The chemical problem at this site was how to cover a mostly helical surface where leucine, valine and alanine sit among arginines, glutamines and a histidine. A binder had to bury the greasy parts without stranding the polar groups. The target was a secreted protein from Gammaproteobacteria, possibly just one domain of it, and the binder was a 63-residue minibinder.

Target: MPGARQRRLIRRPPDSTARMRHHRCMPVSRSSVLRSVSLLVASLWPALGAAQAPPASATAAATEEAAPAVTPGTGDAWVDQHLADMGSYAQRYPASFIDEVARYTGTPRAYVQALLQVHGWHAGDIYFACFWAQTVQLSCRDTVRAYSRDHRDGWEGVVTRLSVAPDNLYMRALRHAIVASYDRWERPITLDALLRRQLGDHAQRLEAARQASEAAEAAAQAGL

Starting binder: MSEEERLRRLFRRFYRRYRRLRRRYGGGFDYWYFYRRLAKLYRLFFRQGLEEEFLRLYRRFFA

Predicted complex (target, then binder):
């Protein structure tokens, strides 16, 4: 908590993207996780009603260990849960977390590292700030500054001040970013009903991809 | 051609590309990239005062 409060706010839009090239923008997300698609026609509204299911073992640890996790307040319970869970991942594997955010958002690694290890930001807040910024073409730094200025209403409040996308398109993007990051970390993830429709047999496809990668590496070592 | 008509054509072109890539990649379709691009298209409509038209097209094609 203490390191999450930072300095000044800057509200400059990032440099605009270059020209729209229809086919060239795909290579960045070449993660070999290939997914079956159910219908992209996900109703934007109904599926989130179960978001309040607590992970909740309000278990007997009623002391320091049970201290409440930081609640990101994104308005999406599945996202909030996984942003909170990222704290545990980054505590154990800080370099891997820093590399993931820097690589897939184009944010300088040193900046991500400073947020996590010098300024004490929760990993989930760093992740949200940088990945969400990608969807609205702001820099991670601009989003960090906006959060530092005022996050009394959580990330939802920050997004409302900065966003022009009222139908949750950026939250859908973020959900898929989270799944992809967890896949690369080999960290277990449970998909909700919307993600299951879009990603089909996600676990089976992950296992098949892992087996194929192992087979290709074995073949390379054997000189085939 | 009006800006509204241009943006509608851009939306339809975006949708056709989406269908081709979804057929090609199936469950491996890159939804992270796709939703980021869709959000960018939304902002083009929004800046022209055409938010409701975007939402109408989105519901029609992606409902």
């Amino acid at each position: 908590m203490p390191g999450a409060r930072q300095r000044r706010l800057i509200r400059r839009p990032p440099d605009s993207t270059a020209r729209m090239r229809h086919h060239r923008c795909m290579p960045v997300s070449r993660s070999s996780v290939l997914r079956s698609v159910s219908l992209l026609v996900a109703s934007l509204w109904p599926a989130l009603g179960a978001a309040q299911a607590p992970p909740a073992s309000a278990t007997a640890a009623a002391t320091e260990e049970a201290a409440p996790a930081v609640t990101p307040g994104t308005g999406d319970a599945w996202v909030d849960q996984h942003l909170a869970d990222m704290g545990s991942y980054a505590q154990r594997y800080p370099a891997s977390f820093i590399d993931e955010v820097a690589r897939y958002t184009g944010t300088p690694r040193a900046y991500v590292q400073a947020l996590l290890q010098v300024h004490g930001w929760h990993a989930g807040d760093i992740y949200f700030a940088c990945f969400w910024a990608q969807t609205v073409q702001l820099s991670c730094r601009d989003t960090v500054r906006a959060y530092s200025r005022d996050h009394r209403d959580g990330w939802e409040g920050v997004v409302t001040r900065l966003s022009v996308a009222p139908d949750n398109l950026y939250m859908r993007a973020l959900r898929h970013a989270i799944v992809a990051s967890y896949d690369r970390w080999e960290r277990p993830i449970t998909l909700d009903a919307l993600l299951r429709r879009q990603l089909g047999d996600h676990a089976q496809r992950l296992e098949a991809a892992r087996q194929a990668s192992e087979a290709a590496e074995a073949a390379a070592q054997a000189g085939l | 051609m009006s800006e509204e008509e241009r943006l509608r054509r851009l939306f339809r072109r975006f949708y056709r590309r989406y269908r081709r890539l979804r057929r090609r990649y199936g469950g491996g379709f890159d939804y992270w990239y796709f939703y980021r691009r869709l959000a960018k298209l939304y902002r083009l409509f929004f800046r022209q005062g055409l938010e409701e038209e975007f939402l109408r097209l989105y519901r029609r094609f992606f409902a």

All structures and outcomes here were computed, and no affinity was measured. The binder's second helix initially made the main contacts, from Tyr31 to Phe46. Each variant was built on the baseline, meaning the best design so far, and substitutions always refer to the binder.

The first variant had alanine in place of Gly26, which had no steady contact, and serine in place of Gly28, which grazed the target's Ser36. With these, predicted affinity decreased. Neither new residue engaged the target, but the pose shifted and binder Arg36 lost its hydrogen bond to target Gln134, a possible cause.

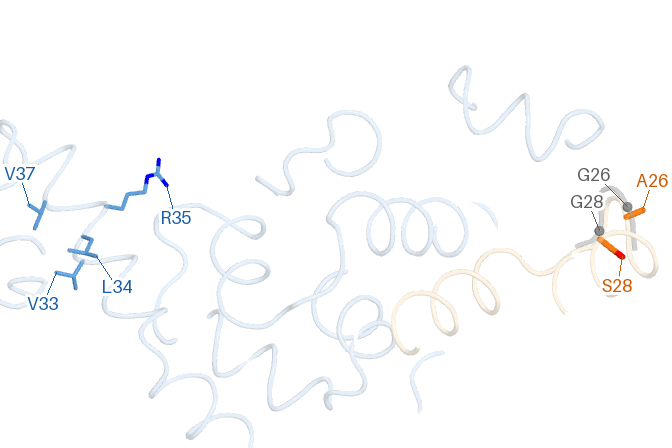
Serine at 28 and alanine at 26 near target Val33, Leu34 and Arg35, with old side chains gray, new ones orange and target residues blue. These views use one predicted model apiece and draw its polar contacts as dashes; a bond that most other predictions lack is treated as absent in the text.

Next came phenylalanine in place of Tyr35, which lay against target Arg172, Ala173 and His176 and hydrogen-bonded to Gln198. The prediction classed this as strongly affinity-reducing. No reliable pose emerged. Only the hydroxyl had gone, suggesting that it helped anchor the ring.

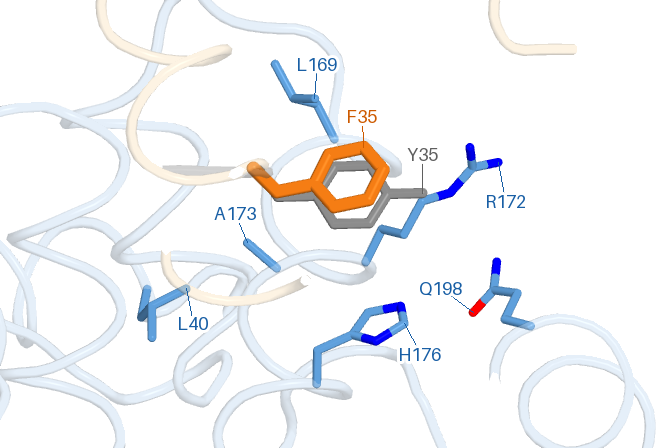
Phenylalanine at 35, with target Arg172, His176 and Gln198.

One variant combined valine in place of Leu21, tryptophan in place of Arg22, serine in place of Gly28 and aspartate in place of Tyr58. The first two had no steady contacts, while Gly28 brushed target Ser36 and Tyr58 brushed Arg172. The model expected greatly diminished binding. In a different pose, Trp22 reached target Leu199 and Asp201, and Asp58 paired with Arg172. These gains did not explain the decline.

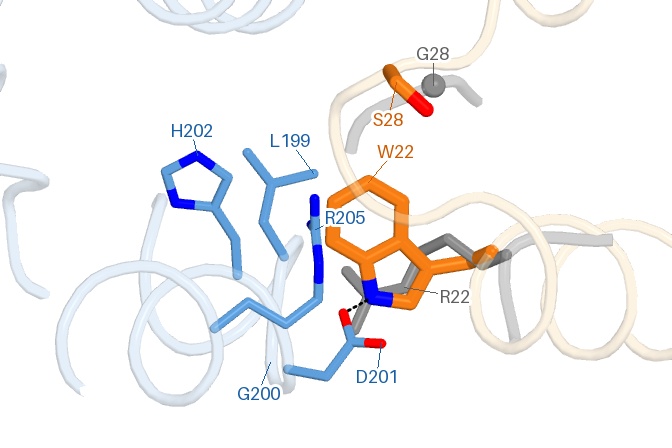
Tryptophan at 22 and serine at 28, with target Leu199 and Asp201, old and new poses overlaid.

Glutamine in place of the unengaged Phe29 came with phenylalanine in place of Tyr31, which rested on target His176, Gln198 and Leu199. The pair seemed to help predicted binding and became the baseline. As the pose shifted, Gln29 met target Tyr104 and hydrogen-bonded to Arg184, while Phe31 kept His176 and Leu199. The amide plausibly suited that polar edge, though neither substitution was tested alone.

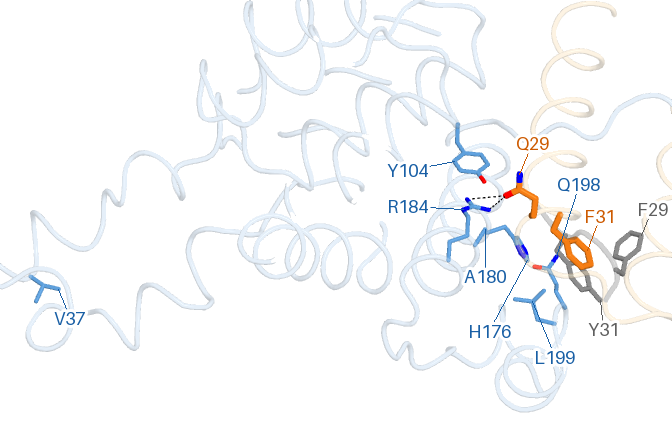
Glutamine at 29 and phenylalanine at 31, with target Tyr104, His176, Arg184 and Leu199.

Phenylalanine in place of Tyr42 altered a residue that touched target Val164 and Pro166 and hydrogen-bonded to the Val164 backbone. In short, the prediction was far worse. The binder found no convincing placement, so this particular baseline may have relied on that hydrogen bond.

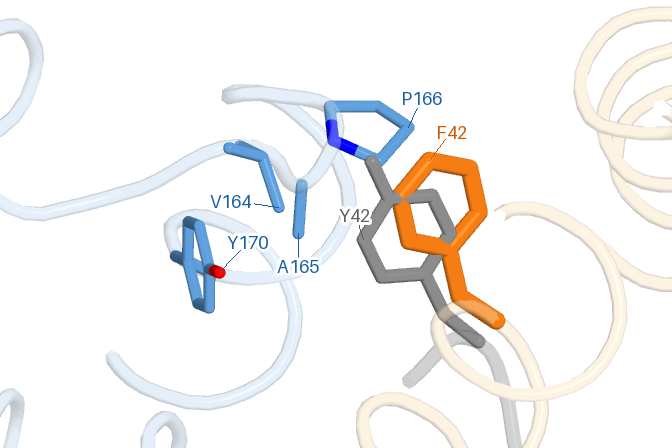
Phenylalanine at 42, with target Val164 and Pro166.

Then came tyrosine in place of Gly28, tryptophan in place of Arg36, leucine in place of Arg37 and valine in place of Leu55. Gly28 had skimmed target His176, Ala180 and Leu199, Arg36 met Gln134, Arg37 was free, and Leu55 met Pro166. Predicted affinity fell sharply, with no dependable pose. Crowding at 28 was one possible culprit among several.

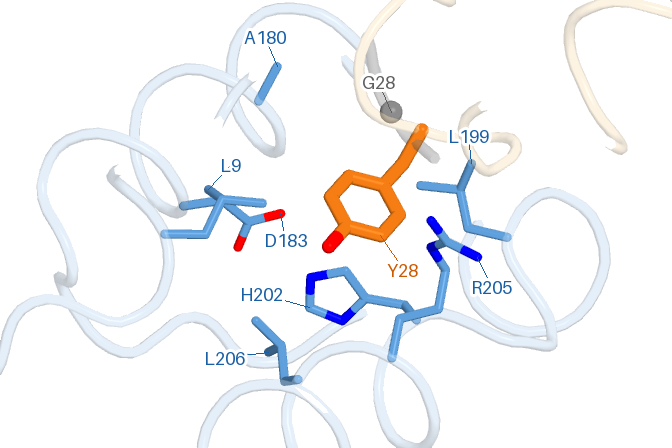
Tyrosine at 28, with target Ala180, Asp183 and Leu199.

Methionine in place of the unengaged Phe34 accompanied lysine in place of Tyr35, whose ring spanned target Leu169, Arg172, Ala173 and His176. The computed verdict was strongly affinity-reducing, and the pose was unresolved. Lysine probably made a poor replacement for a ring and hydroxyl, especially beside a positive arginine.

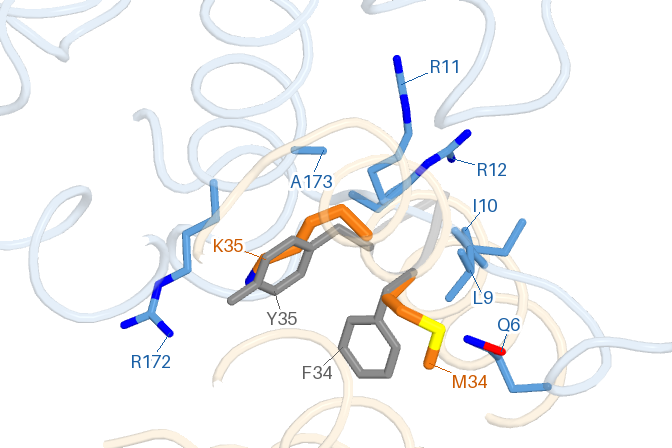
Methionine at 34 and lysine at 35, superposed on the baseline pose, with target Arg172 and Ala173.

Valine in place of Tyr42 revisited the contact with target Val164 and Pro166. The model expected much weaker binding and gave no trustworthy pose. A short, branched side chain presumably could neither cover the proline nor reach the backbone.

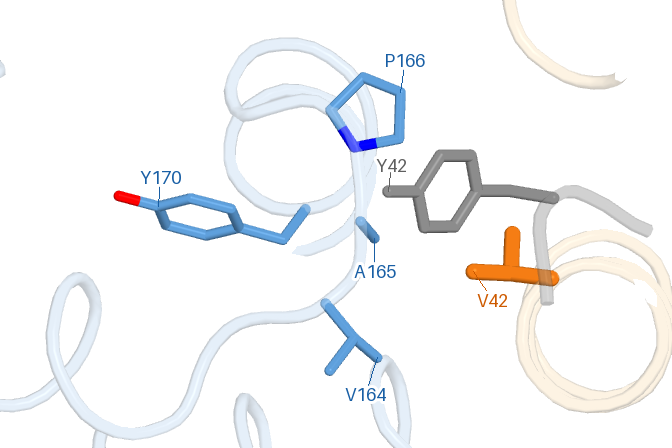
Valine at 42, with target Val164 and Pro166.

Phenylalanine in place of Arg13 changed a first-helix position with no steady contact. It seemed to do essentially nothing to predicted binding and was not kept. The ring also stayed off the target, which likely explained why.

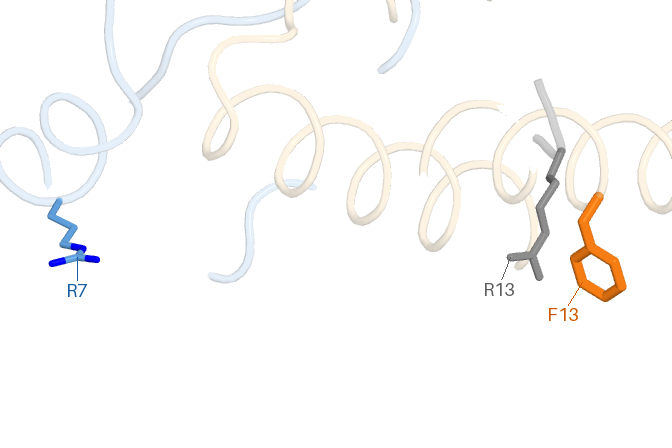
Phenylalanine at 13, with target Arg7.

Serine in place of Asp30 involved another unengaged residue. In a word, the prediction was neutral, and the baseline stood. The pose shifted, but serine found no partner, suggesting that this charge mattered little.

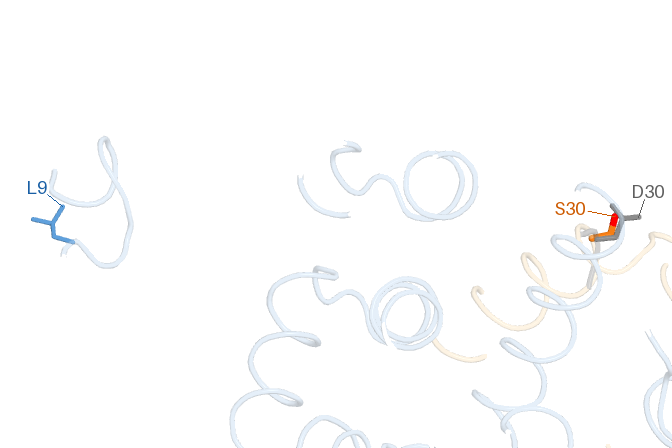
Serine at 30, with target Leu9.

Isoleucine in place of Phe62 changed a residue whose backbone hydrogen-bonded to target Arg172. Predicted affinity increased, making this the baseline. The pose moved and Ile62 only brushed Arg172, so the contacts did not explain the gain.

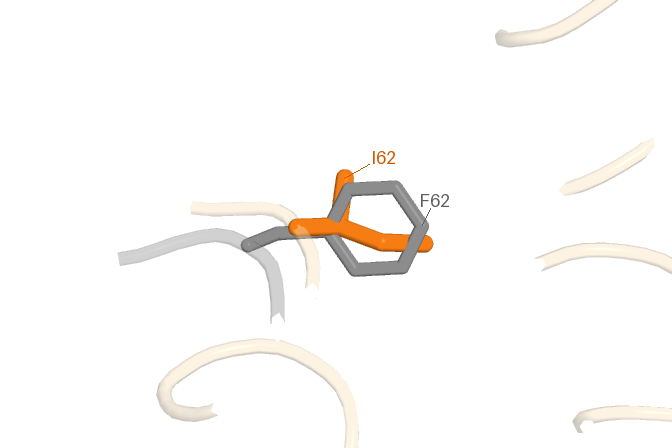
Isoleucine at 62, old and new poses overlaid, with no target residue close enough to draw.

Another variant had arginine in place of Tyr25, tyrosine in place of Phe31, glutamine in place of Arg37 and arginine in place of Ala63. Tyr25 had rested on target Leu199 and Gly200, and Phe31 on His176, Gln198 and Leu199. Arg37 was free and Ala63 grazed Arg172. The set was classed as affinity-neutral in prediction and was dropped. Tyr31 hydrogen-bonded to the target's Gln198 backbone, but Arg25 gave up the ring's packing, so gains and losses may have cancelled.

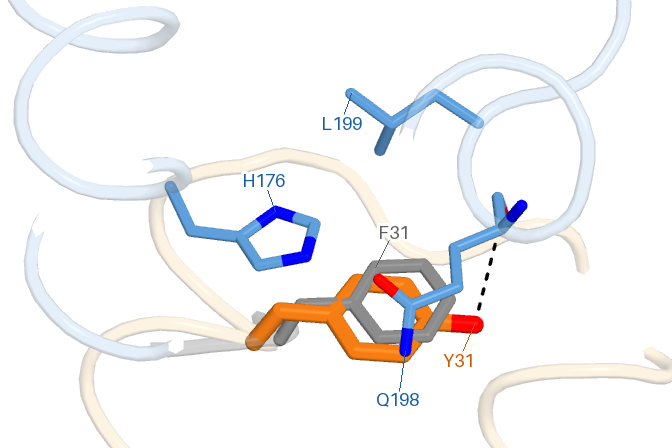
Tyrosine at 31, with target His176, Gln198 and Leu199.

Serine in place of Gly28, which skimmed target His176, Ala180 and Leu199, was paired with leucine in place of Arg36, which touched Gln134. The model expected improved binding, and both were carried forward. Ser28 hydrogen-bonded to target His176 and nestled against Val179 and Ala180, while Leu36 covered Gln134 and Thr135. Serine had made no such bond in earlier variants, so any benefit probably depended on pose and neighbors.

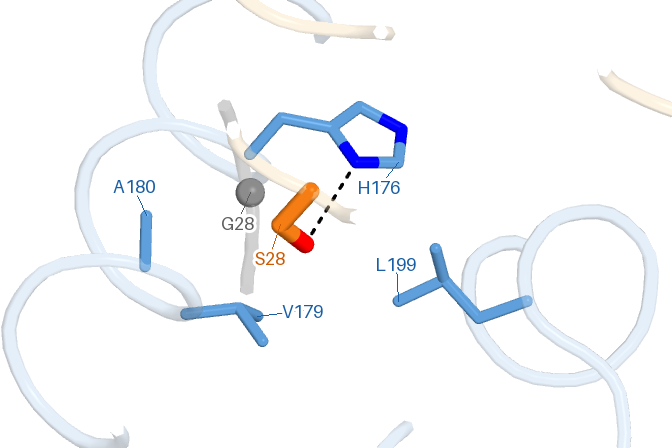
Serine at 28, with target His176, Val179 and Ala180.

Asparagine in place of Tyr35, the hydrogen-bond partner of target Gln198, came with valine in place of Ile62, which grazed Arg172. This seemed to hurt predicted binding badly. Both new residues hydrogen-bonded to Arg172, valine through its backbone, but Asn35 lost Leu169, His176 and Gln198. It was probably too short to span them.

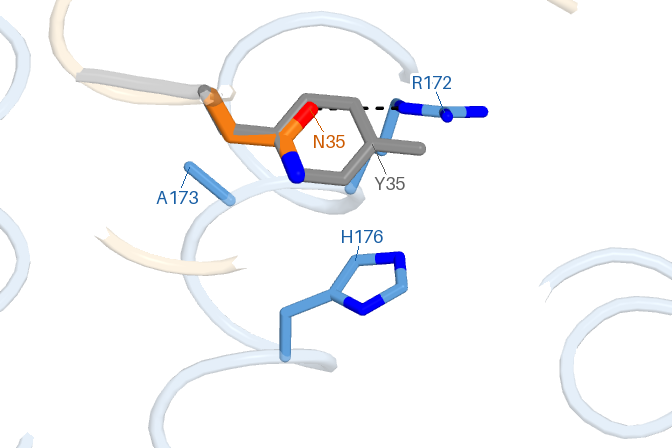
Asparagine at 35, with target Arg172, Ala173 and His176, old and new poses overlaid.

Asparagine in place of Tyr35 returned with glutamate in place of Gln48, alanine in place of Gly49 and valine in place of Ala63. Besides Tyr35, only Ala63 had touched the target, through a backbone hydrogen bond to Arg172. Summed up, the prediction was far worse, with no settled pose. Losing the tyrosine was again the leading suspect.

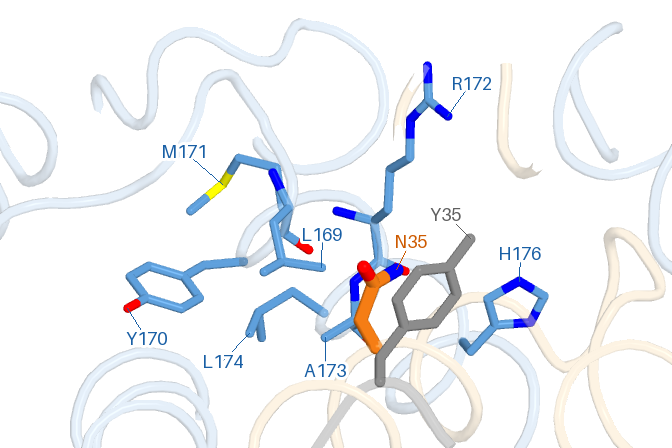
Asparagine at 35, superposed on the baseline pose, with target Leu169, Arg172 and His176.

Aspartate in place of Ser28 and of Tyr58 joined arginine in place of Tyr42 and leucine in place of Phe46. Ser28 had bonded to target His176, Tyr58 touched Leu169, Tyr42 touched Val164 and Pro166, and Phe46 touched Val164. Predicted affinity dropped steeply. Asp28, Arg42 and Asp58 formed salt bridges with target Arg205, Asp167 and Arg172, respectively. These apparently could not repay the lost aromatic packing and His176 bond, and Asp28 also sat near the like-charged target Asp183.

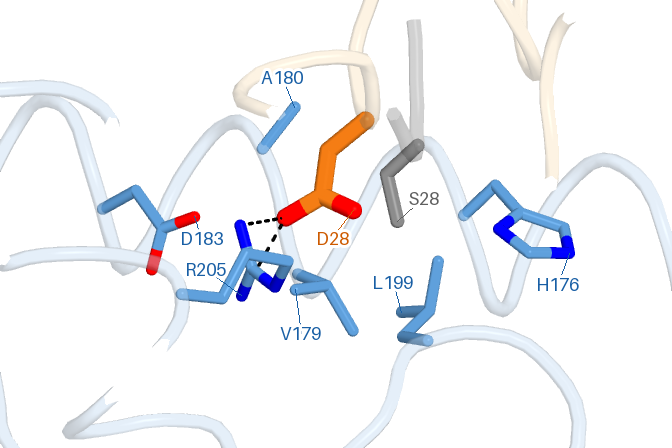
Aspartate at 28, with target His176, Asp183 and Arg205.

Serine in place of Gly27 and arginine in place of Ala63 came with phenylalanine in place of both Trp32 and Tyr42. Gly27 had grazed target Leu199, and Ala63's backbone bonded to Arg172. Trp32 touched Phe131, Gln134, Thr135, Ala173 and Ala177, while Tyr42 still met Val164 and Pro166 but had already lost its hydrogen bond. The prediction was affinity-enhancing, and this became the baseline. Phe32 sat among target Phe131, Ala173, His176 and Ala177, perhaps fitting more snugly, and binder Tyr35 gained a bond to Arg172. Phe42 kept Pro166, plausibly tolerated now that the hydroxyl was idle. No single substitution could be credited.

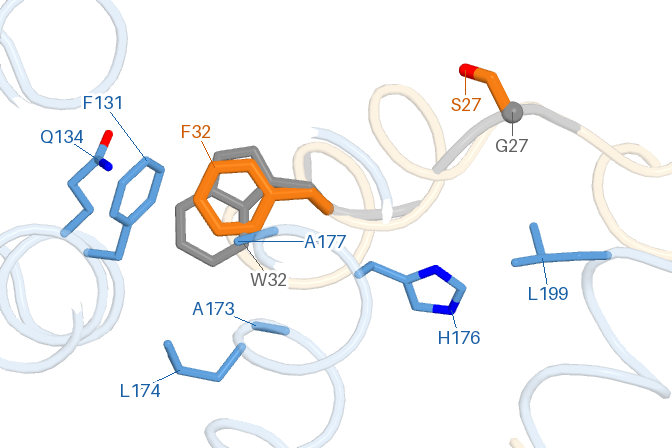
Phenylalanine at 32 and serine at 27, with target Phe131, His176, Ala177 and Leu199.

Tyrosine in place of Arg63 changed a terminal residue that brushed target Arg172 and Leu194. The model expected diminished binding. Tyr63 lay against target Asn168 and Arg172, but the Ser28 bond to His176 and the Tyr25 contacts with Arg205 disappeared, possibly outweighing the local gain.

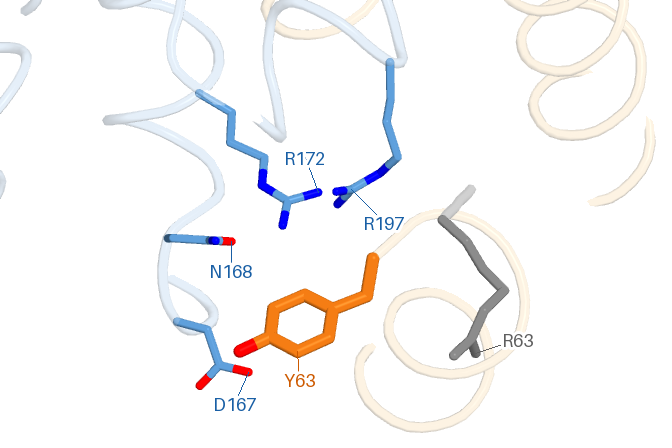
Tyrosine at 63, with target Asn168 and Arg172.

The best design therefore carried Ser27, Ser28, Gln29, Phe31, Phe32, Leu36, Phe42, Ile62 and Arg63. It had a confidently modelled interface and was predicted to bind far better than the start.

Final binder: MSEEERLRRLFRRFYRRYRRLRRRYGSSQDFFYFYLRLAKLFRLFFRQGLEEEFLRLYRRFIR

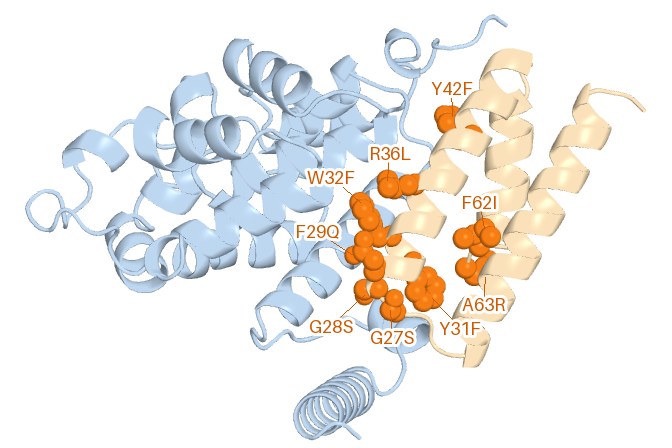
The final complex, target pale blue and binder pale orange, with side chains that differ from the start as orange spheres.

Above all, the predictions favored tyrosine at binder position 35, lying across target Leu169, Arg172, Ala173 and His176 with its hydroxyl available to Gln198. They favored aromatic rings at 31 by Leu199, at 32 by Phe131 and at 42 over Pro166, where the need for a hydroxyl seemed to depend on context. Around that core, the favored combinations put a small polar residue at 28 by His176, an amide at 29 by Arg184 and leucine at 36 by Thr135. Binder Arg43 held target Thr135 and Gln137, and Tyr58 held the Asp167 to Arg172 stretch. The predictions argued against replacing Tyr35, shrinking position 42 to valine and, more tentatively, adding bulk at 28 or trading aromatic packing for salt bridges.